The target is a cupin type-2 domain-containing protein from a Dehalococcoidia bacterium, possibly one domain of a longer chain. The site combines strands and loops, with charged side chains lying beside aromatic and aliphatic ones.

Target sequence: MRIIRQPDVPKEEATNRAIFFGGRVFSQGFVDSNSSKFFNMAVVSFEKGARNKFHVHSSDQILYVTDGTGIVATEDQEHIVSSGTTIHVPAGEKHWHGATGNSEFAHITITSVGSTTEIL

The starting binder was a 119-residue nanobody: EVQLVESGGGLVQPGGSLRLSCAASGFTFKHYFMSWVRQAPGKGLEWVSYISGFGLMTNYADSVKGRFTISRDNSKNTLYLQMNSLRAEDTASYYCAREKRSGPDFDVWGQGTLVTVSS

Predicted structure:
Amino acid sequence: MRIIRQPDVPKEEATNRAIFFGGRVFSQGFVDSNSSKFFNMAVVSFEKGARNKFHVHSSDQILYVTDGTGIVATEDQEHIVSSGTTIHVPAGEKHWHGATGNSEFAHITITSVGSTTEIL
Amino acid sequence: EVQLVESGGGLVQPGGSLRLSCAASGFTFKHYFMSWVRQAPGKGLEWVSYISGFGLMTNYADSVKGRFTISRDNSKNTLYLQMNSLRAEDTASYYCAREKRSGPDFDVWGQGTLVTVSS
């Protein structure tokens, strides 16, 4: 059993990854293929105005909002989301998400080990 | 054919207002972030503002915050820029641009509309 406190995991800058745009983005990894056969789990933190581009995952994705206010979107909908919100993104669904212009935004992300991401 | 066509530019005095329009055709407008980008005479491109597909996310360059408002009407396939409190430094050609879904750049541009702010 591994017990990991979020403050003990350094935020790593993810801003330069091709999927991100509009501001600084940080990642904190908790669970990956070194510790689980099934799950990747991280916290992703967006500065105001930062977001990702339209993309798909090869697996289902679960997001859980831990801080601030963000937008989650498909091709047909946009939604404002805040702390305590769960978002289930089925595999292959085209989507993007990020911080509003007025708030930071942080969420848990859970995907399968071996999940791939395709920017659209 | 994918097209963006700007209109609404002209000559205006400092402190005045203009509303720019951009008519989009040949693609599913609501699927794309849209931007306004401007180019002052003899200068490079300056990004001005963007808006998400349904308008819930907008952002502005610091030079225009509080004076300019981006909006869109998906039923009319039209992007707008309301420009208030215009200054001489806002003089530029204003371009409507479609954000590339798979990259960091714009893949479709309009021809531009000239805004001149002069007393």

Residues are numbered sequentially along each chain, not by an antibody scheme. Nothing was measured: every structure and outcome here is a computed prediction. Each trial altered the incumbent, the best design so far, and was compared with it.

## Trial 1: Positions 52, 56 and 99

Together, S52Y, L56N and E99Y were predicted to be very harmful. In the binder's CDR2, Ser52 and the Leu56 backbone had hydrogen-bonded to target Glu78, while Glu99 in CDR3 had formed a salt bridge with target Arg51. The variant had no reliable pose, and no single swap could be blamed.

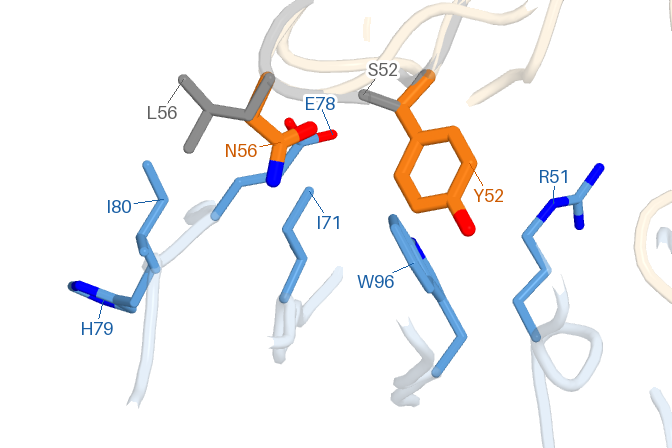
L56N and S52Y overlaid on the starting pose near target Glu78 and Trp96, with old side chains gray, new ones orange and target residues blue. Throughout, dashed lines are the polar contacts of just the one model drawn; the text counts only contacts that most of the models share.

## Trial 2: Position 57

M57Y alone was predicted to do great harm. The binder's Met57, in CDR2, had rested against target Gly49, Arg51, Ile71 and Trp96. With tyrosine, the complex could not be modelled confidently. Perhaps the rigid ring fitted poorly among the binder residues then surrounding it.

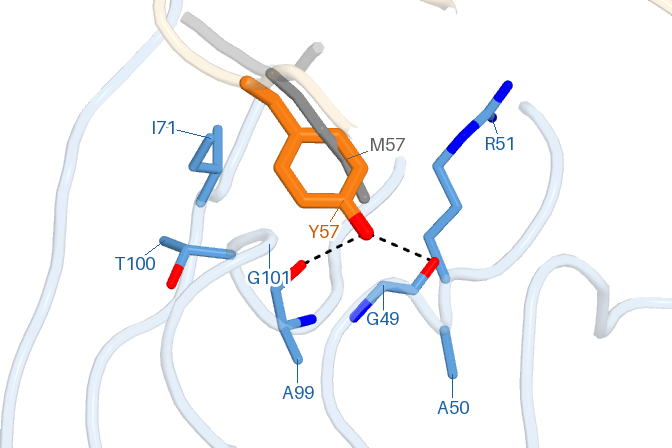
M57Y beside target Gly49, Arg51 and Ile71.

## Trial 3: Position 33

The prediction for F33Y, in CDR1, was also severely harmful. The binder's Phe33 had lain against target Arg51 and Trp96. Adding just a hydroxyl left no dependable pose, suggesting little room for an extra polar group there.

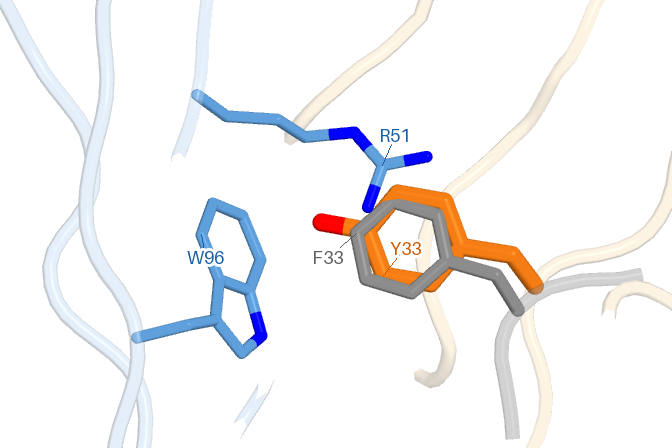
F33Y with target Arg51 and Trp96.

## Trial 4: Positions 54, 56 and 57

Combining F54I, L56A and M57R in CDR2 was predicted to be highly harmful. The binder's Phe54 had covered target residues Glu75 through Glu78, and its Leu56 had met Glu78 and His79. Smaller side chains and a positive charge near target Arg51 were plausible liabilities, but the pose was too uncertain to tell.

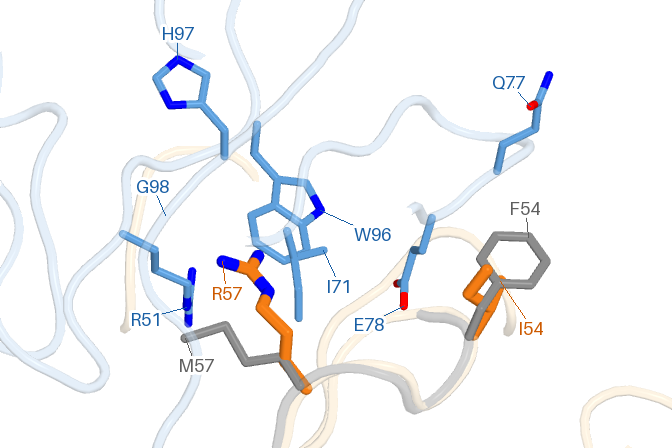
M57R and F54I overlaid on the starting pose near target Arg51, Gln77 and Glu78.

## Trial 5: Position 53

G53P, in CDR2, was predicted to be helpful and gave a new incumbent. The glycine backbone had hydrogen-bonded to target Glu78, whereas proline, lacking an amide hydrogen, only grazed Glu78 and target Phe54. Binder Lys30 also lost its salt bridge to target Asp76, and binder His31 eased away from target Glu75. These contacts did not explain the gain, though proline may have steadied the loop.

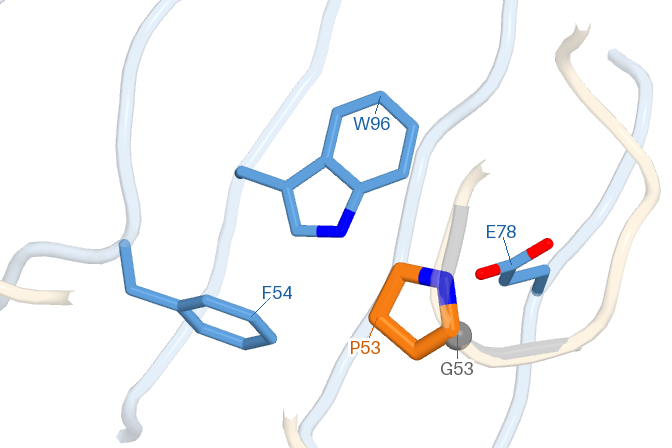
G53P near target Phe54, Glu78 and Trp96.

## Trial 6: Positions 57 and 103

On the Pro53 incumbent, M57Y with G103S was predicted to be very harmful. The binder's Gly103, in CDR3, had only brushed target Lys53. No trustworthy pose emerged, echoing the earlier loss of Met57 and revealing little about serine.

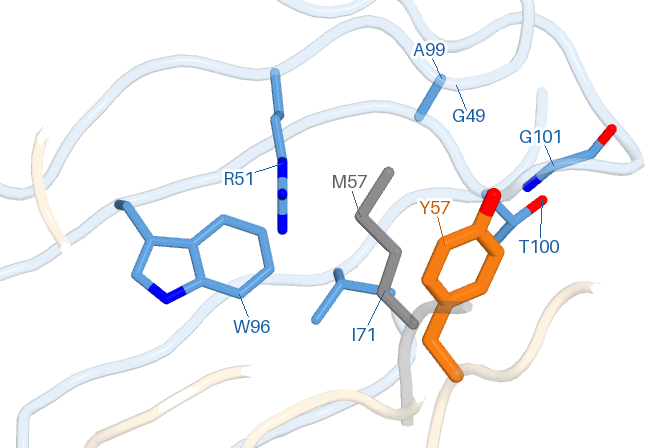
M57Y among target Arg51, Ile71 and Trp96.

## Trial 7: Positions 54, 57 and 103

Great harm was again predicted for F54L, M57Y and G103S together. Leucine replaced the binder ring lying along target Glu75 through Glu78, and the pose remained unresolved. Since the other swaps had already fared badly without it, leucine could not be judged.

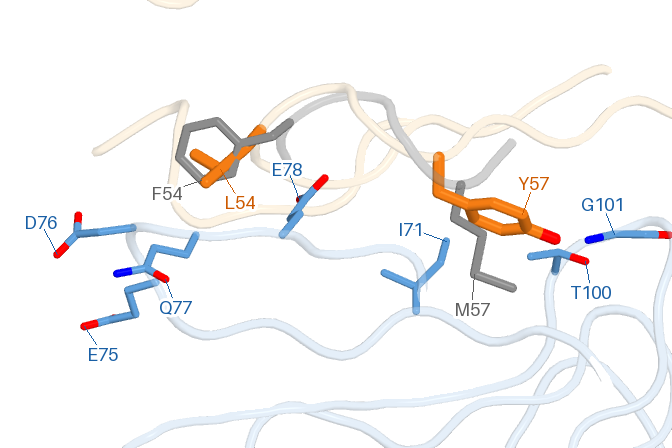
M57Y and F54L near target Ile71, Asp76 and Glu78.

## Trial 8: Position 52

S52T was predicted to be harmful. Like serine, threonine hydrogen-bonded to target Glu78 and touched Trp96. However, binder Met57 left target Gly49, Arg51 and Trp96 for Thr100, a shift apparently not offset by a new salt bridge from binder Glu99 to target Lys53. The added methyl may have disturbed a snug fit.

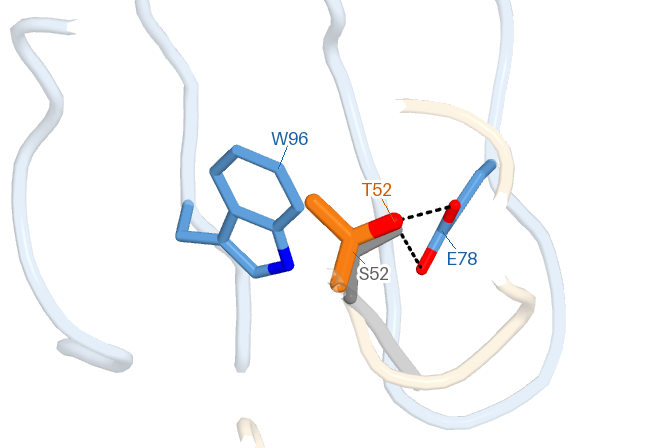
S52T beside target Glu78 and Trp96.

## Trial 9: Positions 33, 101 and 104

The trio F33L, R101E and P104L was predicted to be severely harmful. In CDR3, binder Arg101 had touched target Phe54 and paired with Glu75, while binder Pro104 had skimmed target Lys53. No reliable pose remained. Reversing the charge opposite Glu75 and removing the Phe33 ring were both plausible causes.

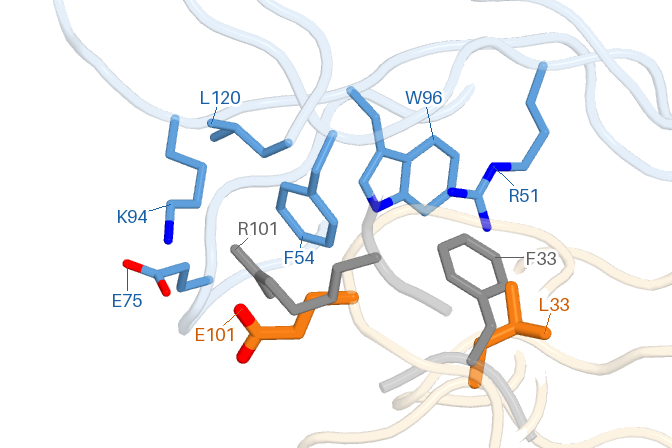
R101E and F33L near target Arg51, Glu75 and Trp96.

## Trial 10: Position 33

By itself, F33I was predicted to be highly harmful. Isoleucine kept the position nonpolar, yet the binder could not be placed with confidence. Target Arg51 and Trp96 seemed to need a flat ring, which can lie against guanidinium and indole groups.

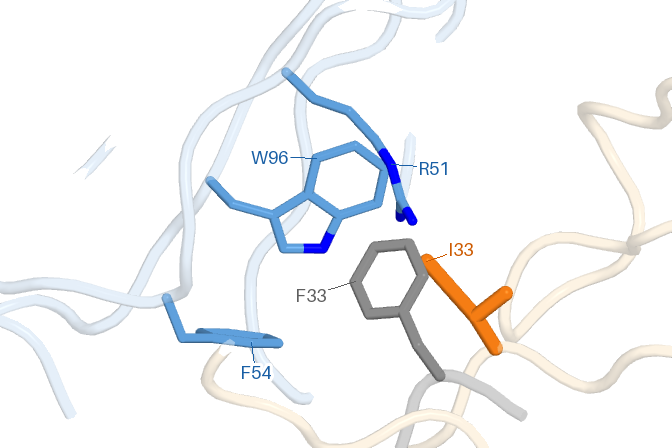
F33I with target Arg51, Phe54 and Trp96.

## Trial 11: Positions 50, 56 and 103

Y50L, L56E and G103Q were jointly predicted to do great harm. The binder's Tyr50, in CDR2, had hydrogen-bonded to the backbone of target Gly49, and its Leu56 had lain along target Glu78, His79 and Ile80. A new glutamate might have repelled Glu78, but the uncertain pose left the cause open.

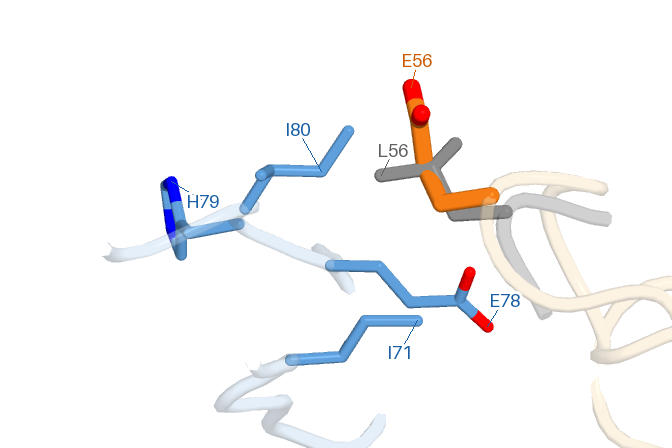
L56E near target Ile71, Glu78, His79 and Ile80.

## Trial 12: Position 33

For F33M, the predicted effect was very harmful. Methionine still reached target Arg51 but not Trp96. Binder Ser52 lost Trp96 too, while binder Leu56 and Met57 lost target His79 and Gly49, respectively. The phenyl ring therefore appeared to help seat CDR2.

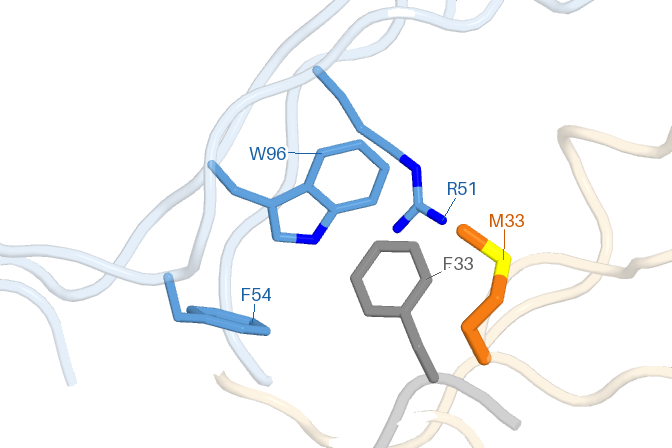
F33M beside target Arg51, Phe54 and Trp96.

## Trial 13: Positions 53, 54 and 57

Making P53G, F54L and M57F together was predicted to be harmful. Glycine restored its bond to target Glu78, and the contacts of binder Lys30 and His31 returned. Binder Leu54 no longer reached target Glu75, while Phe57 kept methionine's partners and added target Ala99 and Thr100. Giving up the helpful proline may have outweighed those gains.

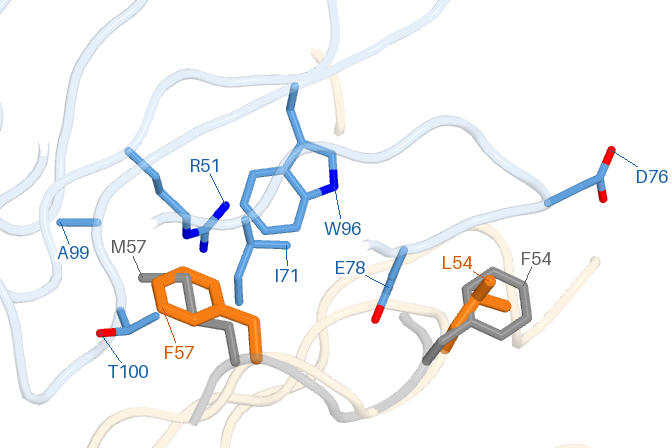
M57F and F54L near target Arg51, Glu78, Trp96 and Thr100.

## Trial 14: Positions 50, 55 and 57

The CDR2 swaps Y50D, G55R and M57Y were predicted to be helpful together, and the variant became the incumbent. Binder Asp50 gave up tyrosine's hydrogen bond to the target Gly49 backbone and formed a salt bridge with target Arg51. Binder Tyr57 took over that hydrogen bond while keeping methionine's contacts. Arg55 lost glycine's backbone bond to target Glu78 and hardly met it, while the backbone of binder Lys100 gained a bond to target Lys53.

Every earlier M57Y variant had retained Tyr50, so the two tyrosines may have competed for the same space. No variant separated the contributions of Asp50 and Arg55.

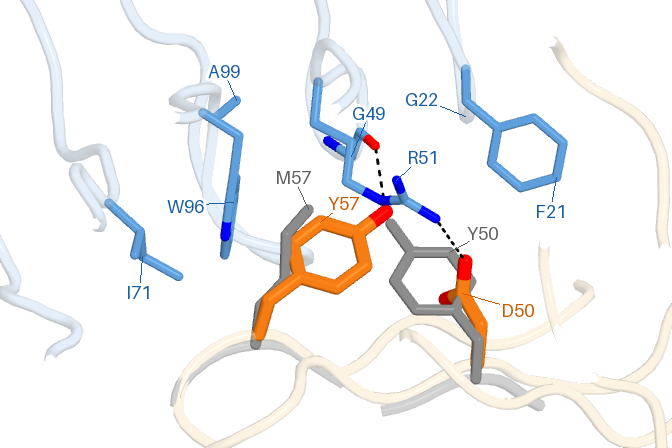
M57Y and Y50D around target Gly49, Arg51 and Trp96.

## Trial 15: Position 31

H31F, in CDR1, was predicted to be harmful. Both rings made only glancing contact with target Phe54 and Glu75. Binder Arg101 moved away from target Phe54, though also from the like-charged Lys94, so the contacts offered no clear explanation.

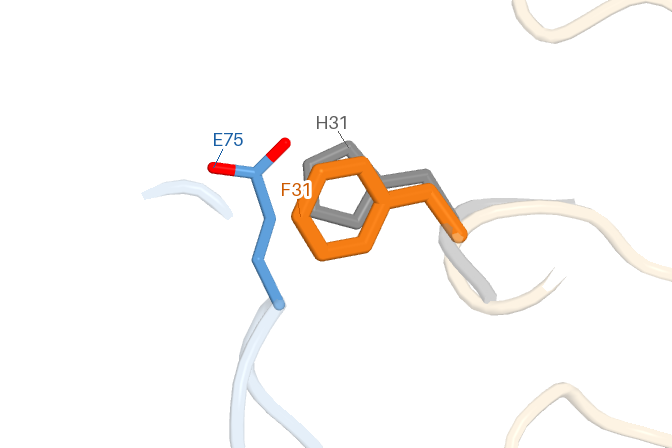
H31F near target Glu75.

## Trial 16: Positions 54 and 100

Paired, F54L and K100S were predicted to be helpful and were carried forward. Binder Leu54 kept phenylalanine's contacts with target Asp76 and Glu78 and added Gln77. Binder Pro53 settled against target Phe54, and binder Leu56 against target Ile71 and Ile80, although binder Ser102 lost its backbone bond to target Leu120.

In CDR3, Ser100 preserved the backbone bond to target Lys53 while removing a positive charge near it. Closer packing or reduced repulsion could have helped, but neither swap was tested alone.

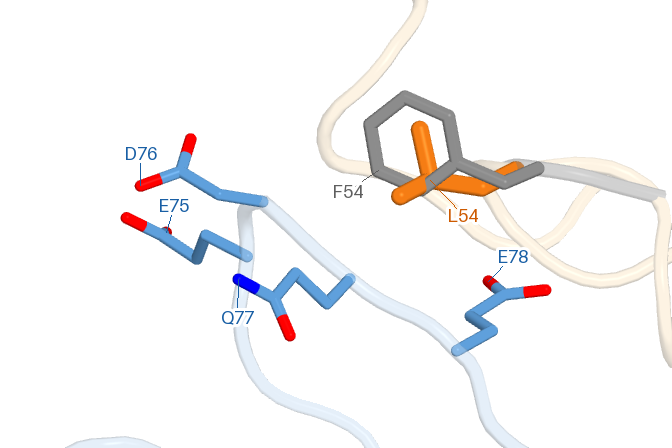
F54L along target Glu75, Asp76, Gln77 and Glu78.

## What the target wants

The best design carried Y50D, G53P, F54L, G55R, M57Y and K100S. It was predicted to be far better than the start, with a confidently modelled interface.

Final sequence: EVQLVESGGGLVQPGGSLRLSCAASGFTFKHYFMSWVRQAPGKGLEWVSDISPLRLYTNYADSVKGRFTISRDNSKNTLYLQMNSLRAEDTASYYCARESRSGPDFDVWGQGTLVTVSS

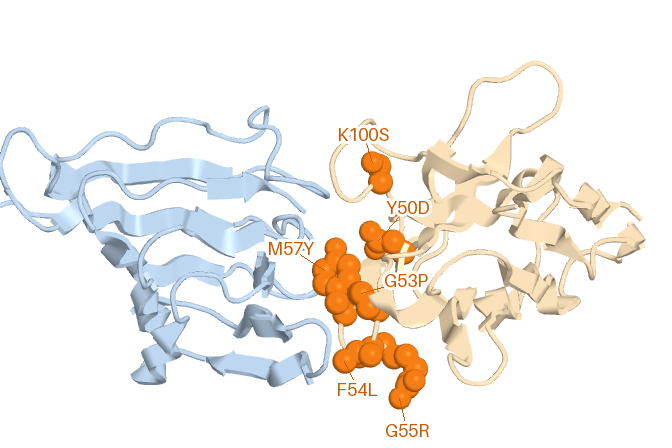
The final complex, with the target pale blue, the binder pale orange and side chains differing from the start as orange spheres.

The predictions favored a binder built around target Arg51, Trp96 and Glu78. Binder Phe33 lay against the first two, with Asp50 and Glu99 balancing Arg51's charge. Tyrosine at binder position 57 bonded to target Gly49, but was favored only alongside Asp50 and Arg55.

Along target Glu78, the predictions favored a small serine at binder position 52 and proline at 53, with leucines at 54 and 56 supplying packing and backbone hydrogen bonds. In CDR3, the best design kept Arg101 opposite target Glu75 and used backbone bonds to hold target Lys53.

The clearest things to avoid were replacing binder Phe33, even with tyrosine, adding a branch at 52, putting phenylalanine at 31, and introducing Tyr57 while Tyr50 remained.